# Side-chain swaps in a nanobody against a GrpB family protein

The target, a GrpB family protein from Brachybacterium sp. P6-10-X1, or possibly one domain of it: MVELQPHHEAWAGSFVHAADEASAVLGGRVDAIEHIGSTAVPGLLAKPIIDMAARAVEGADPFAMGEALEGLGCASHVTGPKNHAVYVRSAEARRTHILHVFSAEQWPHCNQRLFRDKLLQDEDARRRYQQLKEEIAGTTDGRAYTAAKSSLIQELLNDERESRGLPPVEAWDK

The starting nanobody: QVQLQESGGGLVQAGGSLRLSCAASGNISSSGTRGWYRQAPGKEREFVAAIILISTTYYADSVKGRFTISRDNAKNTVYLQMNSLKPEDTAVYYCASIAREYWGQGTQVTVSS

This is the structural model for those sequences.
């Protein structure tokens, strides 16, 4: 059972440390790294997995960074989304960090950053997402959990996309 | 030998401002990431702000909107502008070169009510 935890102040520092390590080994192939996911949102229950989003510089291939990241214990996530690159660091067979790499063209509208921003900016959205996590944490019905969570994520993301003048997207396909 | 030296701390009334400086000597910025941490009496050291890569900034939620980190590469110095200070900001503030684990000696900031 993967346990959700209350927000931990140390997660911000953990992100900064991991971002520094990634930027050092990538050597200028990325020019931005941001904290995303639930650990980036103060007050929100989260699994202790540090999600990060990086912007590849123009001309760099997001999918060609695996060798540089191997020294940090990261591996390409070959079964993940195909529209951007994902690299996963694990310890003791558990994920600890996830690095999403986007092209410069994808960066302005990547859903991971939009969803993070929605939760940071909208207290009601944050409360709804938190309450859903709390209600589901006491259940073992994985299918109902996934469906309820996906439906709320879709709604909140499309609310943020609408506020920015962007067309809606279908359910997140991870 | 790499050294980091903080300055600019002091006593200030709530609502006031201070600007901390962190001057670096030696060959310190191989990673490019510089940061500020703070430690209040009886508490663990906590992250405050970092400047990542050339100009990407990141802040702890408790200081976002009030504090601004910046860098002057010509002076090899990182700054922390602290506005709208609160008594809970009282702490020893440390600058760091995070990848190299170099830390300054710290500068005391005390915010009176």
């Amino acid at each position: 059972m993967v346990e959700l935890q209350p927000h931990h102040e140390a997660w911000a520092g953990s992100f900064v440390h991991a971002a520094d390590e990634a930027s050092a080994v990538l050597g200028g192939r990325v020019d931005a790294i941001e904290h995303i996911g639930s650990t980036a949102v103060p007050g929100l229950l989260a699994k202790p997995i540090i999600d990060m989003a990086a912007r590849a510089v123009e001309g760099a291939d997001p999918f060609a960074m695996g060798e540089a990241l191997e020294g940090l214990g990261c591996a390409s996530h070959v079964t993940g989304p195909k529209n951007h690159a994902v690299y996963v660091r694990s310890a003791e067979a558990r994920r600890t960090h996830i690095l999403h790499v986007f092209s410069a063209e994808q960066w302005p509208h990547c859903n991971q950053r939009l969803f993070r921003d929605k939760l940071l900016q909208d207290e009601d959205a944050r409360r709804r997402y938190q309450q859903l996590k709390e209600e589901i944490a006491g259940t073992t019905d994985g299918r109902a959990y996934t469906a309820a969570k996906s439906s709320l994520i879709q709604e909140l993301l499309n609310d943020e996309r609408e506020s920015r003048g962007l067309p809606p997207v279908e359910a997140w396909d991870k | 030998q790499v050294q980091l030296q903080e300055s600019g701390g002091g006593l200030v009334q709530a609502g006031g401002s201070l600007r901390l400086s962190c001057a670096a000597s030696g060959n310190i910025s191989s990673s490019g990431t510089r940061g500020w941490y703070r430690q209040a009496p009886g508490k663990e050291r906590e992250f405050v702000a970092a400047i990542i890569l050339i100009s990407t900034t990141y802040y702890a939620d408790s200081v976002k909107g009030r504090f601004t980190i910046s860098r002057d590469n010509a002076k090899n110095t990182v700054y922390l502008q602290m506005n709208s200070l609160k008594p809970e900001d009282t702490a020893v503030y440390y600058c760091a070169s995070i990848a190299r684990e170099y830390w300054g000696q710290g500068t005391q900031v005390t915010v009176s009510s």

The site combines a helical face of the target, including A12, F15, V16, H17 and D20, with a strand running from D31 to H35. At the start, the binder's F47 and A50 rest on the helix, its CDR2 spans helix and strand, and its CDR3 meets target H17 and D20.

Every structure here is predicted, and every binding outcome is computed from those structures rather than measured. Numbering is sequential along each chain and follows no antibody scheme. Residues are the binder's unless marked as the target's, and each mutant is made from the incumbent, the best design so far.

Problem 1. Say what T56->V does to the interaction with the target. Solution. It loosens the predicted interaction, so the starting design stays. T56, in CDR2, grazes target D31, A32 and I33, whereas the mutant has no reliable pose. Valine replaces a hydroxyl with a methyl, suggesting that polarity helps beside this strand.

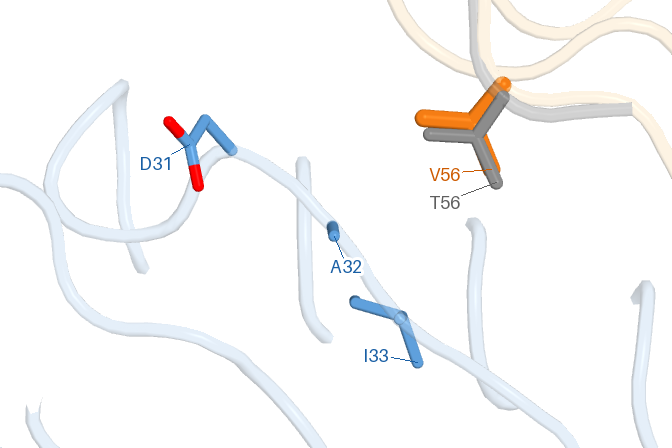
T56->V overlaid on the earlier pose near target D31, A32 and I33, with the old side chain gray, the new one orange and target residues blue. In every panel, a dashed line is a polar contact in that particular model; the description keeps to bonds found in a majority of the models.

Problem 2. Is S31->R + A50->L + A99->T expected to increase affinity? Solution. No; a large decrease is expected, and the mutant is dropped. S31 has no stable contact, A50 sits against target V16, and A99 makes a backbone hydrogen bond to target D20. The mutant cannot be placed confidently. Leucine may crowd the helix, but no swap is isolated.

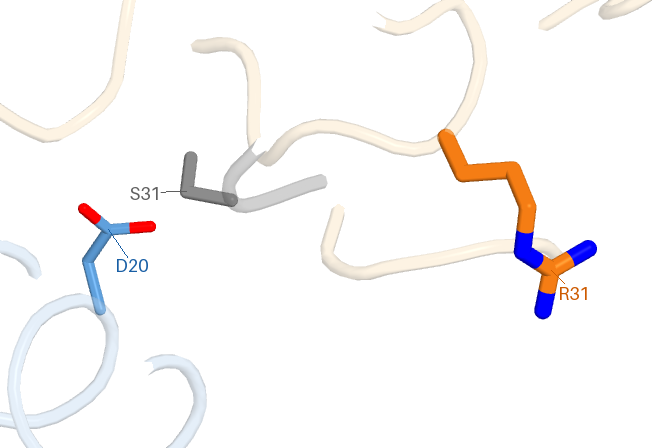
S31->R overlaid on the earlier pose, with target D20.

Problem 3. Characterise the binding outcome of T56->Q. Solution. Predicted binding improves, making this the incumbent. Where threonine only brushes the strand, glutamine hydrogen-bonds to the backbone of target I33. Its longer side chain probably brings a polar group within reach.

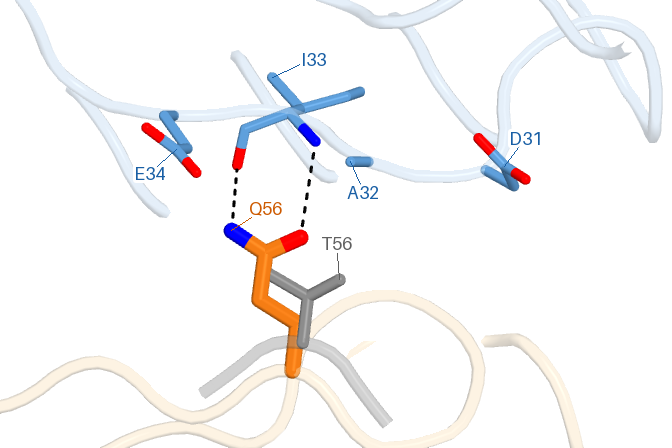
T56->Q beside target D31 to E34.

Problem 4. Does S29->D + I98->R + A99->V favour binding or disfavour it? Solution. It favours binding in the model, and all three swaps are kept. In CDR3, V99 retains the backbone bond to target D20 and adds packing against target D20 and E21. R98, like the isoleucine before it, makes only glancing contact, and position 29 makes no steady one. Elsewhere I52 and Q56 gain packing while T33 and Y58 lose contacts. Valine's extra bulk may help, though the credit cannot be divided.

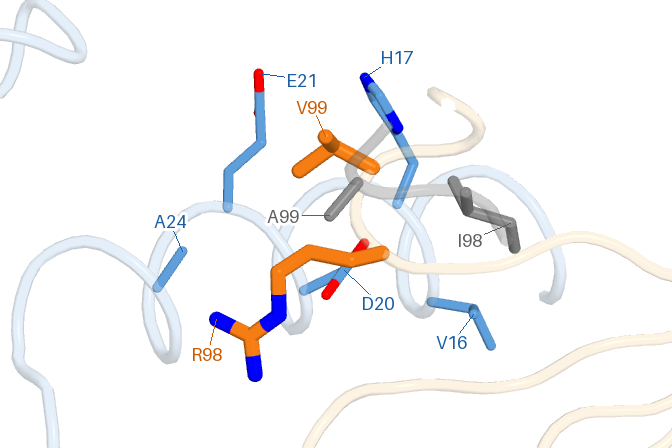
I98->R + A99->V near target H17, D20 and E21.

Problem 5. Say what Q56->L + Y58->L + R100->Q does to the interaction. Solution. It greatly loosens the modelled interaction, and the incumbent stands. The old residues all make hydrogen bonds: Q56 and Y58 to the target backbone at I33 and H35, and R100 to target H17. No dependable pose remains. Leucine side chains cannot hydrogen-bond, which may explain part of the loss.

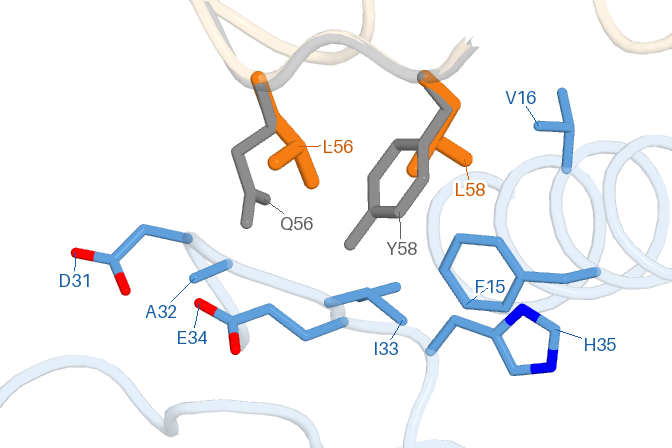
Q56->L + Y58->L overlaid on the earlier pose, with target F15, V16 and D31 to H35.

Problem 6. Is A50->P expected to increase affinity? Solution. No; a steep decrease is expected, so alanine stays. A50 nestles against target V16, while the mutant finds no convincing placement. Proline lacks a backbone NH and may distort the strand leading into the CDR2 loop.

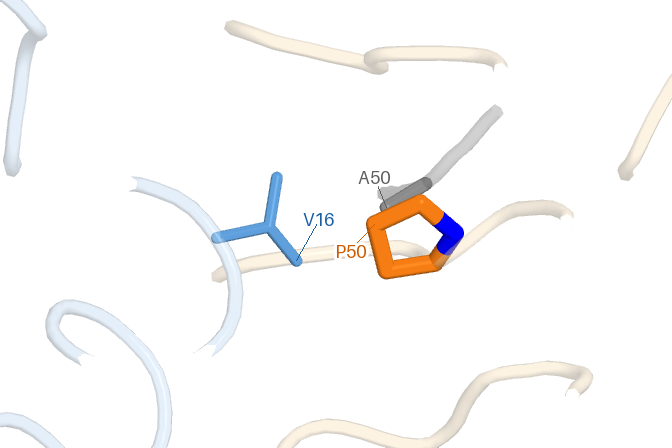
A50->P beside target V16.

Problem 7. Characterise the binding outcome of I52->Y. Solution. Predicted binding is severely impaired, and the swap is discarded. I52 lies on a nonpolar patch formed by target F15, V16 and A19. With tyrosine the pose is uncertain, perhaps because the ring is too large for that space.

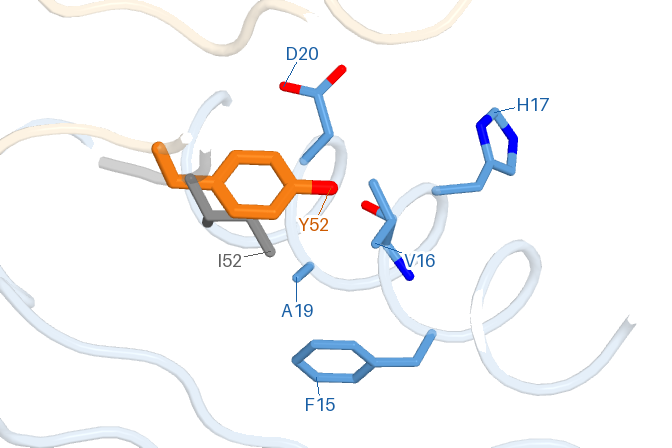
I52->Y overlaid on the earlier pose near target F15, V16 and A19.

Problem 8. Does Q56->D favour binding or disfavour it? Solution. It strongly disfavours computed binding, so glutamine stays. Packing on target A32 and the bond to target I33 dwindle to faint contact. Aspartate is shorter, cannot donate a side-chain hydrogen bond, and may be repelled by target D31 and E34.

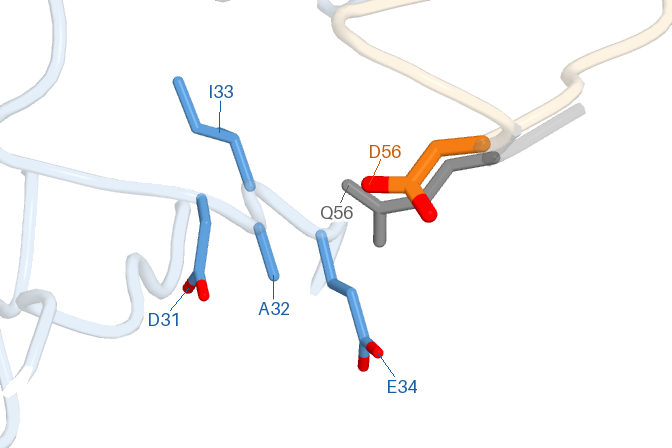
Q56->D beside target D31 to E34.

Problem 9. Say what Y58->F does to the interaction. Solution. It loosens the predicted interaction and is not kept. The ring still covers target F15 and V16, but the hydrogen bond to the target's H35 backbone disappears, and I52 loses contact with target F15. The hydroxyl, the only chemical difference, appears to matter.

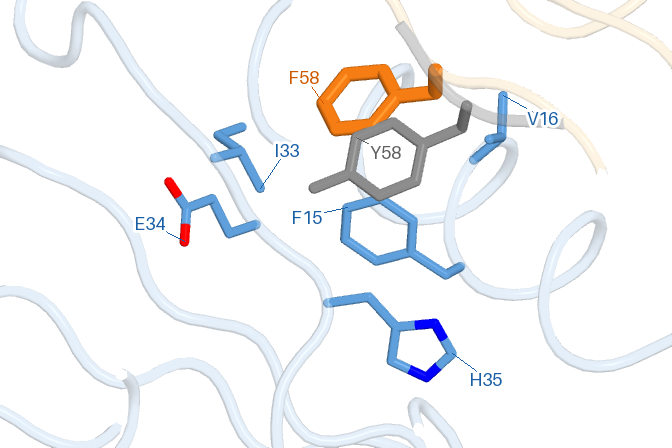
Y58->F with target F15, V16 and H35.

Problem 10. Is S55->Y expected to increase affinity? Solution. Yes, an increase is expected, and this mutant becomes the incumbent. Neither side chain at this CDR2 position steadily touches the target. Elsewhere, T33 regains a backbone bond to target D20, Y58 regains packing on target A12 and a bond to target H35, and I52 leaves target V16. The benefit is presumably indirect.

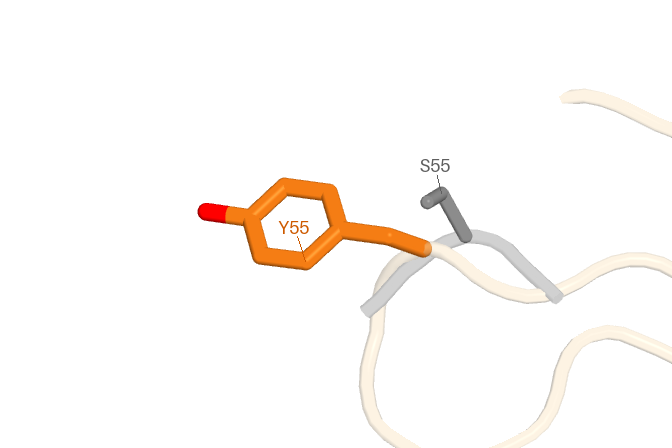
S55->Y, with no target residue close enough to draw.

Problem 11. Characterise the binding outcome of I54->A. Solution. Modelled binding is impaired, and the incumbent holds. Position 54 has no lasting contact either way. However, I52 trades target F15 and A19 for V16, and T33 loses its backbone bond, while Y58 and D61 gain hydrogen bonds. A shift in CDR2 is possible, but the contacts give no clear cause.

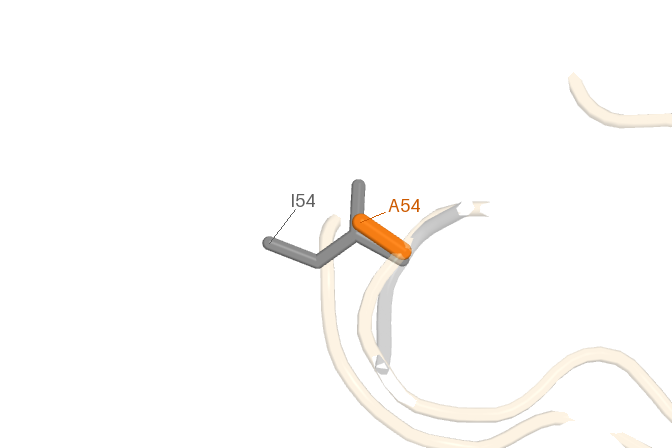
I54->A, with no target residue in drawing range.

Problem 12. Does Y58->F favour binding or disfavour it, now that Y55 is present? Solution. It heavily disfavours predicted binding, so tyrosine stays. Here Y58 lies against target A12, F15, V16 and H35 and hydrogen-bonds to the last. Phenylalanine leaves no trustworthy pose, again pointing to the hydroxyl.

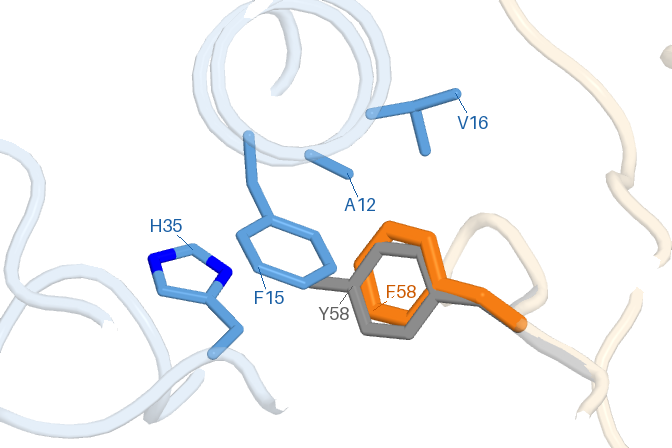
Y58->F overlaid on the earlier pose, with target A12, F15, V16 and H35.

Problem 13. Say what S30->N + I54->A + E101->K does to the interaction. Solution. It tightens the computed interaction, and all three swaps carry forward. None of these positions steadily contacts the target before or after, and T33, I52 and Y58 lose contacts, so the interface does not explain the gain. Since I54->A alone fares worse, its companions probably compensate. Lysine in place of glutamate might suit this acidic site.

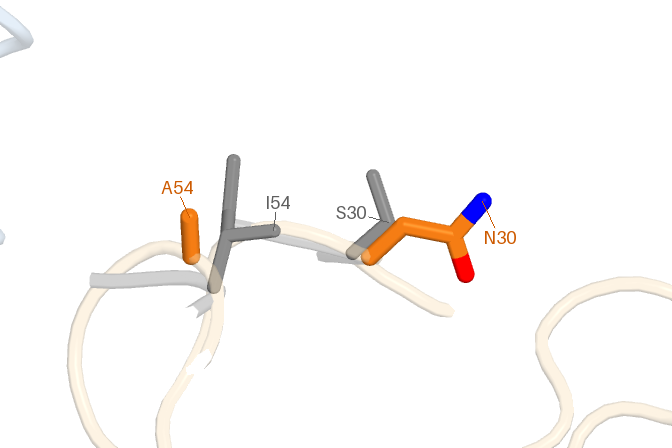
S30->N + I54->A, with no target residue near enough to show.

Problem 14. Is Q56->T expected to increase affinity? Solution. No; a decrease is expected, and Q56 remains. Threonine merely skims target A32 and I33, giving up the backbone bond. Gains at T33, L53 and Y58 apparently cannot make up for its shorter reach.

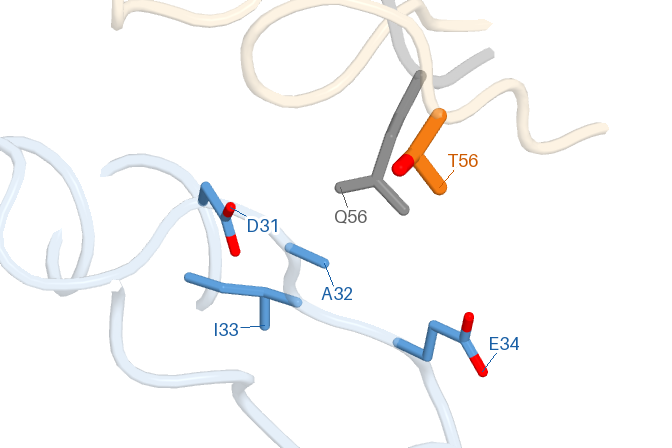
Q56->T beside target D31 to E34.

Problem 15. Characterise the binding outcome of L53->Y + Y58->L + R100->S. Solution. Predicted binding is greatly impaired, and the mutant is set aside. In the incumbent, L53 lies along target D31 to I33, Y58 covers target F15 and V16, and R100 bonds to target H17. The mutant has no settled pose, plausibly because three separate footholds change at once.

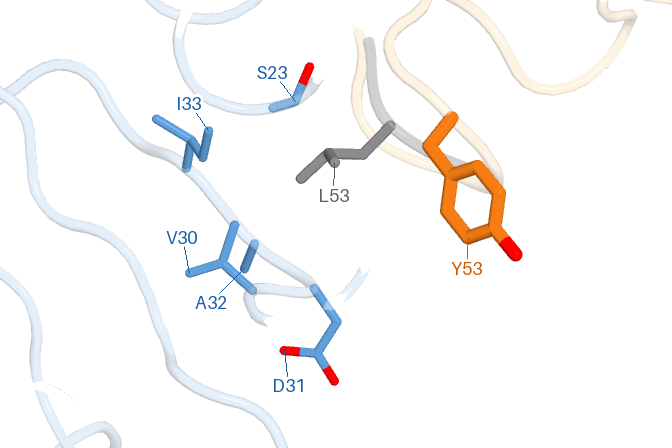
L53->Y overlaid on the earlier pose, with target S23 and V30 to I33.

Problem 16. Does I52->F + Y59->L + R98->S favour binding or disfavour it? Solution. It sharply disfavours modelled binding, and the incumbent stays. The binder takes a different pose, with F52 against target A12, V16 and H35 as well as F15. Position 59 loses a faint contact with target A12, and serine forfeits the salt bridge that R98 now makes with target D20. Both the bulkier ring and the lost charge could contribute.

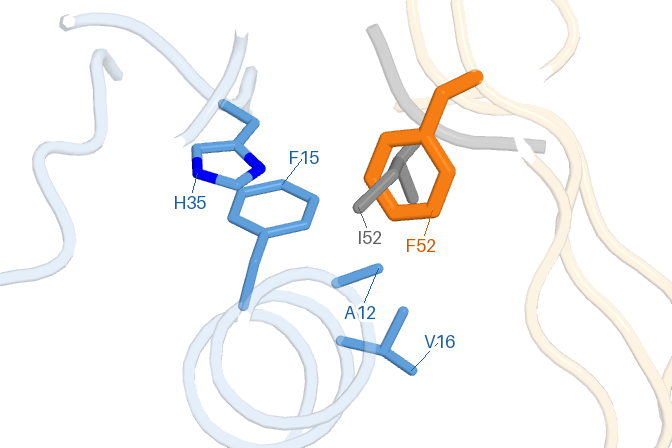
I52->F near target A12, F15, V16 and H35, with the old binder overlaid on the new pose.

The best design is mutant 13, predicted to bind far better than the start: QVQLQESGGGLVQAGGSLRLSCAASGNIDNSGTRGWYRQAPGKEREFVAAIILAYQTYYADSVKGRFTISRDNAKNTVYLQMNSLKPEDTAVYYCASRVRKYWGQGTQVTVSS

It carries S29->D + S30->N + I54->A + S55->Y + T56->Q + I98->R + A99->V + E101->K.

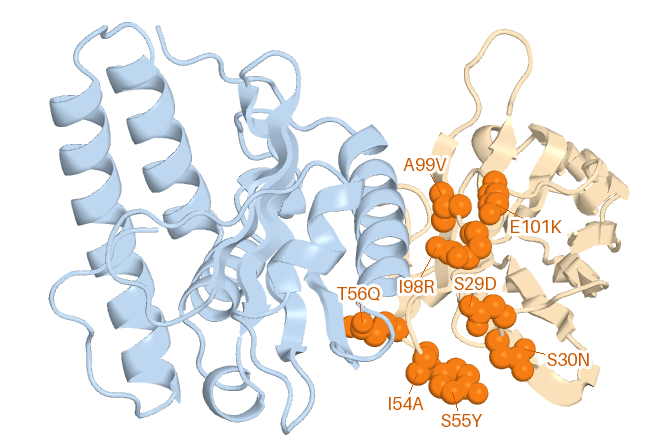
The final complex, with the target pale blue, the binder pale orange and side chains that differ from the start as orange spheres.

On the target's helix, the predictions favour nonpolar cover for A12, F15 and V16, supplied by aromatic F47, small A50, aliphatic I52 and Y58. Tyrosine beats phenylalanine at 58 in both comparisons, although its bond to target H35 is not seen in the final model. Along the strand, they favour L53 for packing and a long, neutral amide at 56 to reach the target's I33 backbone. Around target H17 and D20, the preferred design uses T33 and R100 for hydrogen bonds, V99 for packing and positive R98 for a salt bridge.

The predictions disfavour proline at 50, tyrosine at 52, and short or acidic side chains at 56. Leucine at 50, 56 or 58 and phenylalanine at 52 also look risky, though they appear only alongside other swaps.